Nanobody substitutions against a Rieske domain-containing protein

The target is a Rieske domain-containing protein from a Marinimicrobia bacterium.

Target sequence: MTNWTKLTDCRNLPVQQGRVVVVNEKPIAVFNIDGEFTAMDNRCPHRGGSLGDGEIEGEIVTCPWHGWQFNCRTGRAVENSSITVPTFPVDVRPDGLFVRID

Starting nanobody, numbered sequentially along the chain: QVQLQESGGGLVQAGGSLRLSCAASGNTSSIIWRGWYRQAPGKEREFVAAILRRGITNYADSVKGRFTISRDNAKNTVYLQMNSLKPEDTAVYYCASDAERYWGQGTQVTVSS

Predicted complex (target, then binder):
């Protein structure tokens, strides 16, 4: 069974910005990349930094703690492709954004 | 492609203050993350503080409330204001950019009791 959860007011997230949203007690980083929304686990795999609070350039978010960089669409670390942050599908609907984390 | 130069280290008595500077040169236009690490003799290098281009900061627990990181993007320079210094802050302080890709040569900070 797949469960879609509505993301409260994330459609107003400005382009090239991210936001941390808690979905079923799990922090999720949501990004607006040139008008396309992506989602991934908020926890930086290095030491748990908050990726949704990072700085975005292009498709790349920089973790605010130790500067690790990840592709917002794929979750892959730029400097070490064997490290991947889990990503989640986002569905844009007339009534808002929905994410599936299960 | 990026060169980092620390300055401002020295000898200071406990309770005193120092301000470290890290100037960046070379291909600096895309530097988002700047940070400070330190390494005491016989210990592993440890994270101290970091700042993003937009001004978001993070600190190691051991320095919170005593150290402040700031940046001047026009000068491509990052600062570490170190207050209420303790002997355990004695270390070589290194600045870094692009995570751990680029490093300066380090500046010695010695805090005497």
């Amino acid at each position: 069974m797949t469960n879609w959860t509505k993301l409260t007011d994330c459609r107003n997230l400005p382009v090239q910005q991210g936001r941390v949203v808690v979905v079923n007690e799990k922090p999720i980083a949501v990004f607006n990349i040139d008008g396309e929304f992506t989602a991934m686990d908020n926890r930086c795999p290095h030491r748990g930094g908050s990726l949704g609070d990072g700085e975005i350039e292009g498709e790349i978010v920089t973790c605010p703690w130790h500067g690790w960089q990840f592709n917002c669409r794929t979750g892959r670390a730029v400097e070490n492709s064997s490290i991947t942050v889990p990503t989640f599908p986002v569905d844009v609907r007339p009534d808002g954004l929905f994410v599936r984390i299960d | 492609q990026v060169q980092l130069q620390e300055s401002g280290g020295g000898l200071v008595q406990a309770g005193g203050s120092l301000r470290l500077s890290c100037a960046a040169s070379g291909n600096t236009s895309s530097i988002i993350w700047r940070g400070w690490y330190r390494q005491a003799p016989g210990k592993e290098r440890e994270f101290v503080a970091a700042i993003l281009r937009r001004g978001i900061t993070n600190y190691a627990d051991s320095v919170k409330g005593r150290f402040t990181i700031s940046r001047d993007n026009a000068k491509n320079t990052v600062y570490l204001q170190m207050n209420s210094l303790k002997p355990e802050d004695t270390a070589v302080y290194y600045c870094a950019s692009d995570a751990e890709r680029y490093w300066g040569q380090g500046t010695q900070v010695t805090v005497s009791s």

All structures and binding effects here are computed predictions, not measurements.

Variant 1. R34M seems to enhance predicted affinity. Neither side chain at this CDR1 position holds a steady contact with the target, and binder F47 and N58 lose contacts with target W65 and P64, respectively. The contacts do not explain the gain. R34M is carried forward.

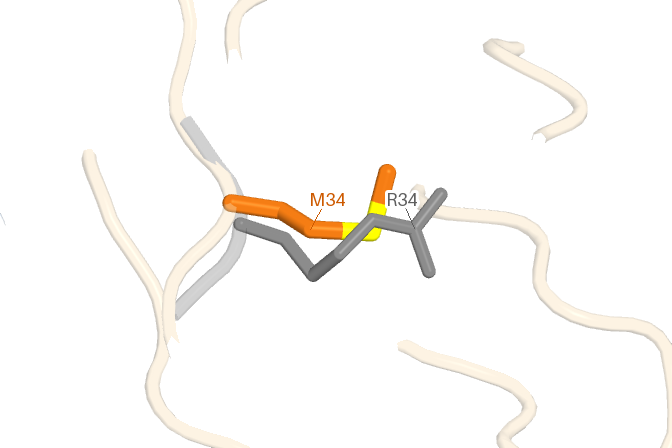
R34M, with the old side chain gray and the new one orange; target residues, blue in close-ups, are too distant to be drawn here. The close-ups each come from a single predicted structure, whose polar contacts are dashed; only those that persist from model to model count as bonds in the text.

Variant 2. Per the model, I56R probably leaves recognition of the target intact. In CDR2, isoleucine only grazes target D53 and P64, whereas arginine lies against D53 and forms a salt bridge with it. The charges match but bring no clear gain, so the substitution is not kept.

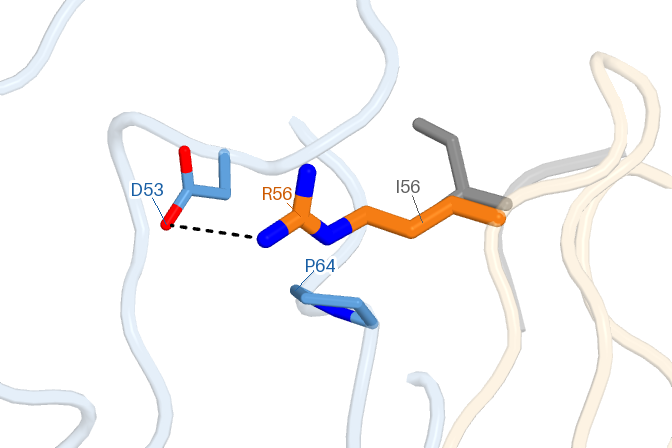
I56R beside target D53 and P64.

Variant 3. When L52I+A99L is introduced, the modelled complex is much weaker. In the best design so far, CDR2 L52 rests on target G54, E55 and P64, and CDR3 A99 on target G67 and W68. The variant cannot be placed reliably. Altered branching or added bulk may spoil a close fit, but the effects are not separated. Both are dropped.

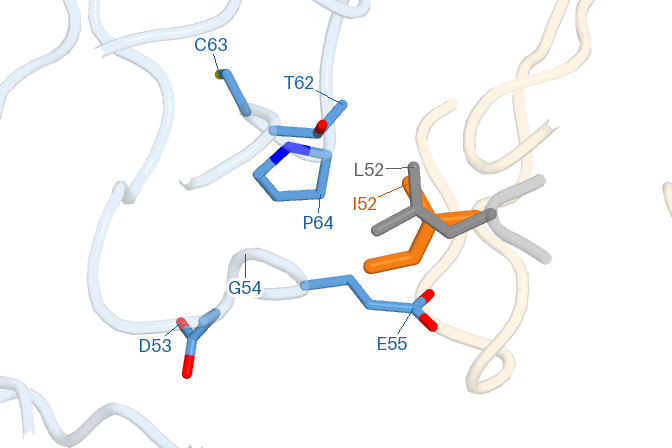
L52I among target G54, E55, T62 and P64.

Variant 4. Introducing E100Q is expected to leave binding about the same. CDR3 E100 brushes target H46 and H66, while glutamine, whose amide can donate a hydrogen bond, makes one to the H66 backbone. The new bond brings no evident advantage, and E100 stays.

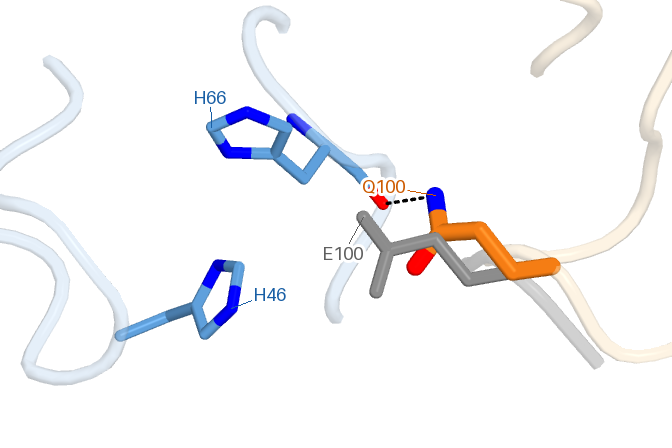
E100Q beside target H46 and H66.

Variant 5. R54N+I56R seems to enhance predicted affinity. In CDR2, N54 preserves the backbone hydrogen bond and packing with target E55, while R56 packs against target D53 and hydrogen-bonds to its backbone. Since I56R alone is neutral, the gain probably comes from R54N or from the pairing. Both are carried forward.

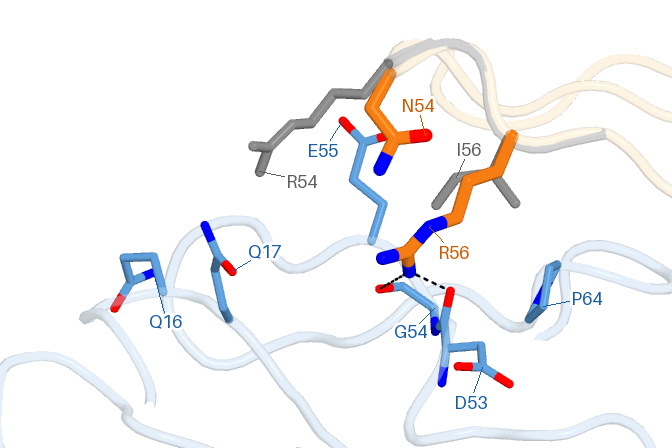
R54N+I56R with target D53, G54, E55 and P64.

Variant 6. Per the model, L52M+E100N probably impairs recognition. Binder L52 sits on target G54 and P64; methionine keeps P64 but trades G54 for E55 and T62. Binder N100 only skims target H66. Elsewhere, binder R53 loses its backbone hydrogen bond to target E55, binder A99 swaps packing on target G67 for a backbone hydrogen bond, and binder D98 reaches target Q69. Either substitution could drive this rearrangement, and neither is kept.

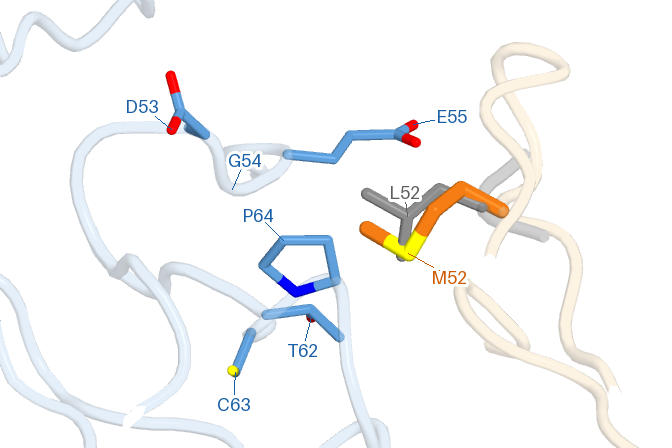
L52M among target G54, E55, T62 and P64.

Variant 7. With I32D+E100D, the predicted complex is much weaker. CDR1 I32 lies against target E55, E57 and T62, and binder E100 has only marginal contacts. The variant has no dependable pose. An aspartate beside the target's glutamates is plausibly repelled, though E100D may contribute too. Both are discarded.

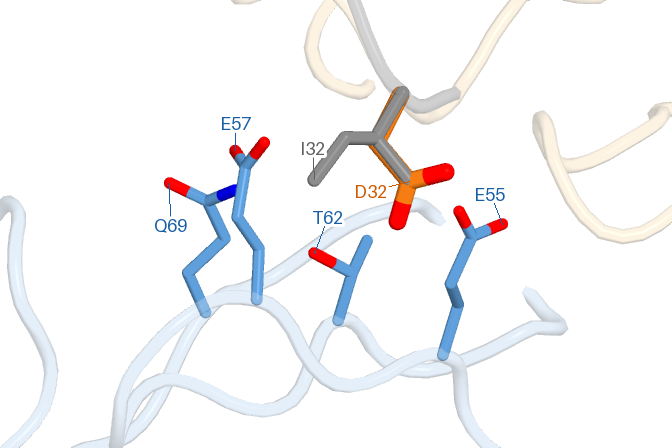
I32D, laid onto the earlier design's pose, near target E55, E57 and T62.

Variant 8. Introducing N58M+D98K is expected to raise binding. CDR2 N58 contacts target W65, while methionine covers both P64 and W65. Binder W33 gains packing on target P64, and binder F47 on target W65. CDR3 position 98 has no steady contact before or after. A flexible nonpolar chain plausibly suits the proline and indole rings, but D98K could also help indirectly. Both are carried forward.

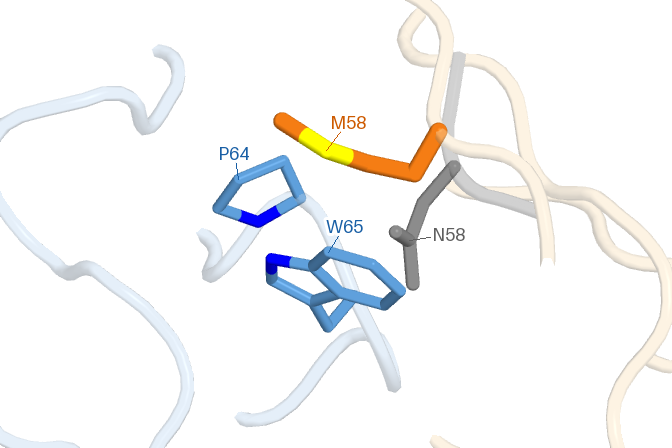
N58M beside target P64 and W65.

Variant 9. N54R+M58N seems to diminish predicted affinity. Restoring binder R54 adds a salt bridge to target E55, but N58 gives up target P64. Binder W33 also loses its packing and hydrogen bond with P64, and binder F47 leaves target W65. These losses appear to outweigh the new charge pair, although neither reversion is tested alone. N54 and M58 stay.

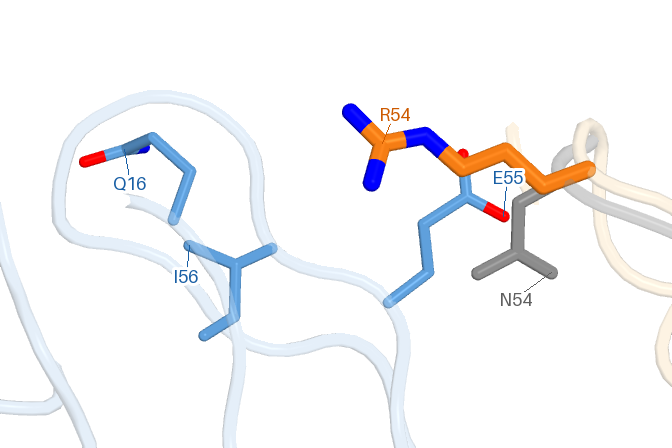
N54R near target Q16, E55 and I56.

Variant 10. Per the model, E100Y probably impairs recognition severely. In the best design so far, binder E100 now forms a salt bridge with target R47. Tyrosine replaces this with packing and a hydrogen bond on target H46. Lost charge, added bulk or both may be responsible; the tolerated E100Q comes from a background without that bridge. E100 stays.

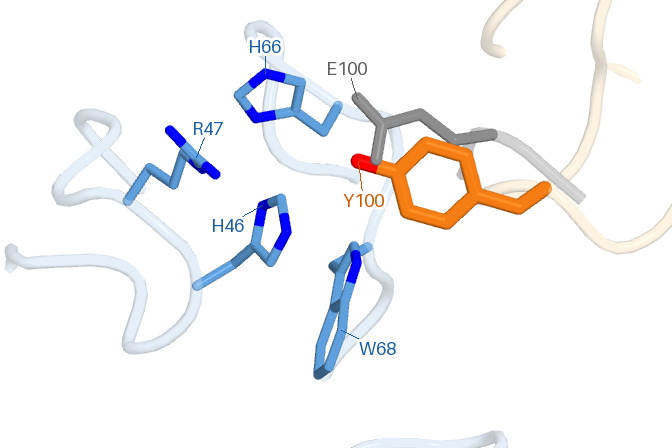
E100Y among target H46, R47, H66 and W68.

Variant 11. When W33Y+A99W is introduced, the modelled complex is much weaker. CDR1 W33 spans target P64, W65, H66 and G67 and hydrogen-bonds to the backbone of P64 and W65. No convincing placement emerges for the variant. Tyrosine may cover that loop less well, and tryptophan may not fit where binder A99 meets target G67 and W68. Neither is kept.

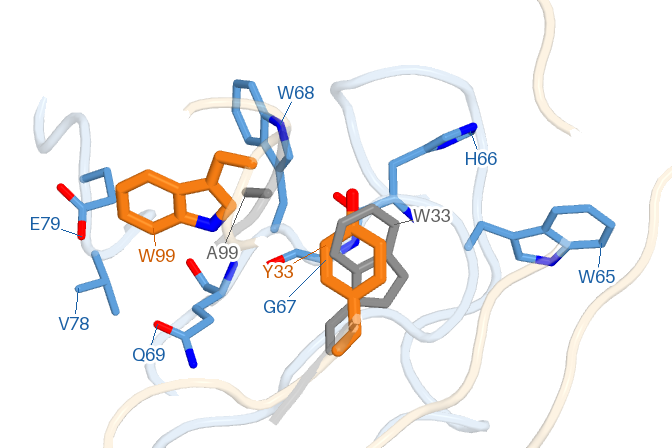
W33Y+A99W, laid onto the earlier design's pose, with target W65, H66, G67 and W68.

Variant 12. Introducing W33R is expected to lower binding sharply. Without the tryptophan across target P64 to G67, the binder has no reliable pose. This substitution isolates position 33: arginine can donate hydrogen bonds, but presumably cannot replace the broad nonpolar face of the indole. W33 stays.

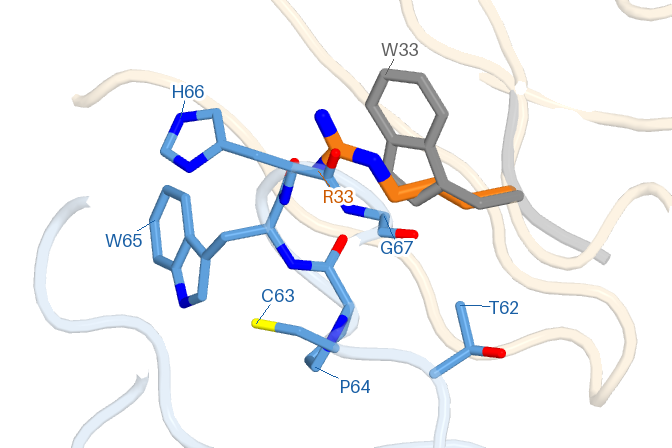
W33R, laid onto the earlier design's pose, against target P64, W65, H66 and G67.

Variant 13. A99T seems to diminish predicted affinity. Alanine fits against target G67 and W68, whereas threonine makes only glancing contact with target G67, Q69 and E79. The larger, branched, polar side chain probably cannot settle as close to the target backbone. A99 stays.

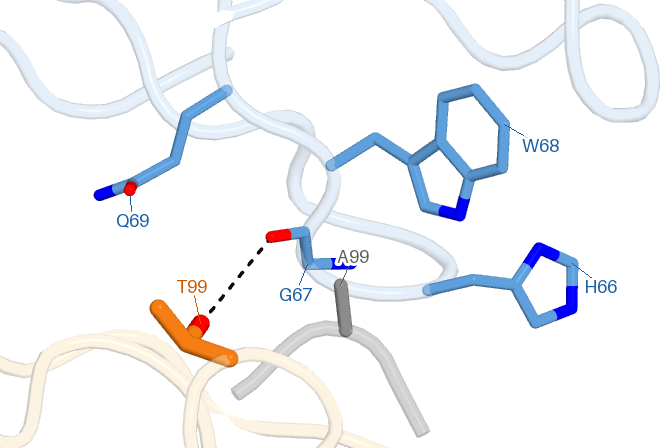
A99T beside target G67, W68 and Q69.

Variant 14. Per the model, R53K+R56W probably impairs recognition severely. CDR2 K53 keeps the backbone hydrogen bond to target E55 but lacks arginine's salt bridges with E55 and E57. Binder W56 abandons target D53 for P64, while binder L52 and M58 lose packing on target G54 and P64, respectively. Disengaging from the acidic patch is a likely cause, with each substitution's share unknown. Both are dropped.

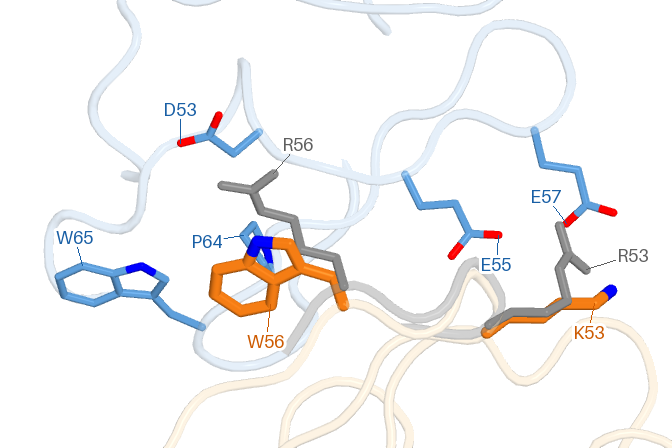
R53K+R56W with target D53, E55, E57 and P64.

Variant 15. With I32P+R56K, the predicted complex is weaker. Binder P32 retains target T62 but loses isoleucine's contacts with E55 and E57. Binder K56 still packs against target D53 and bonds to its backbone, but lacks the salt bridge that R56 now makes. Shorter reach at either position could account for the decline. Neither is kept.

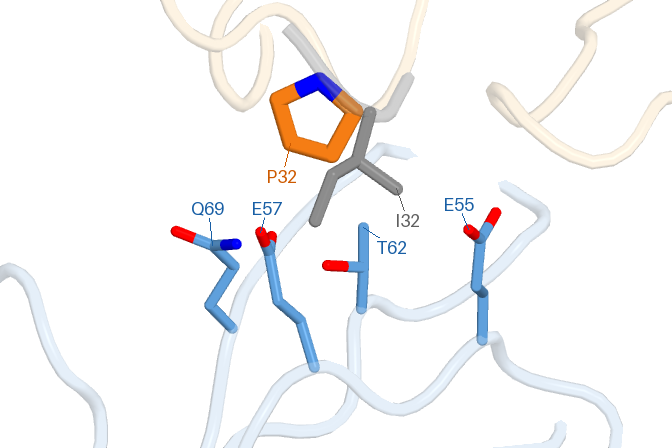
I32P near target E55, E57 and T62.

Variant 16. Introducing R56D is expected to lower binding sharply. Binder R56 engages target D53 through packing, a hydrogen bond and a salt bridge, while the aspartate variant cannot be positioned with confidence. Because uncharged isoleucine is tolerated here in earlier designs, repulsion between the carboxylates is a reasonable inference. R56 stays.

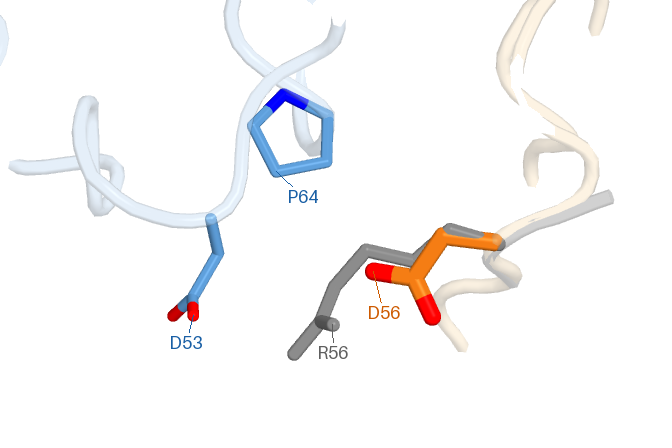
R56D, laid onto the earlier design's pose, beside target D53 and P64.

The best design overall is variant 8, which carries R34M+R54N+I56R+N58M+D98K. It is predicted to bind far better than the starting nanobody, with moderate confidence in the modelled interface.

Final sequence: QVQLQESGGGLVQAGGSLRLSCAASGNTSSIIWMGWYRQAPGKEREFVAAILRNGRTMYADSVKGRFTISRDNAKNTVYLQMNSLKPEDTAVYYCASKAERYWGQGTQVTVSS

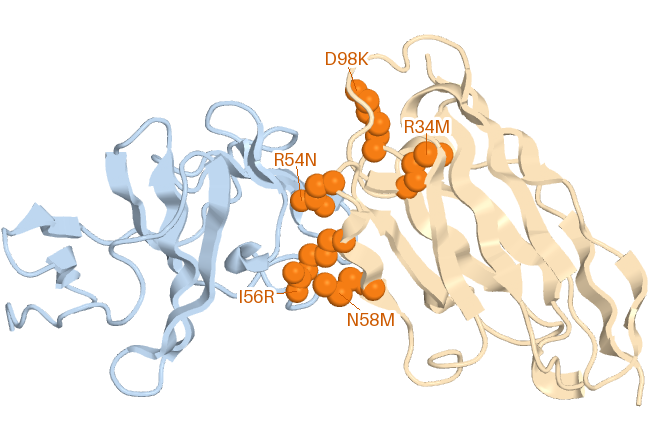
The final complex, with the target pale blue, the binder pale orange and side chains that differ from the start as orange spheres.

The predictions favor a binder that covers the target's P64 to W68 stretch with well-fitted nonpolar side chains: tryptophan at 33 and a small alanine at 99, supported by F47, L52 and M58. Toward the acidic patch of target D53, E55 and E57, they favor arginines at binder 53 and 56, with I32 packing alongside and a neutral asparagine sufficient at 54. In CDR3, E100 and R101 pair with target R47 and E79, though position 101 is untested. Methionine is preferred to arginine at binder 34 despite making no steady contact.

The predictions disfavor arginine at binder 33, aspartate at 56, threonine at 99 and tyrosine at 100. Paired substitutions also suggest avoiding aspartate or proline at 32, reshaping L52, adding bulk at 99, and replacing R53 or R56. An added salt bridge or hydrogen bond does not by itself ensure better predicted binding, particularly when packing on the target's loop is lost at the same time.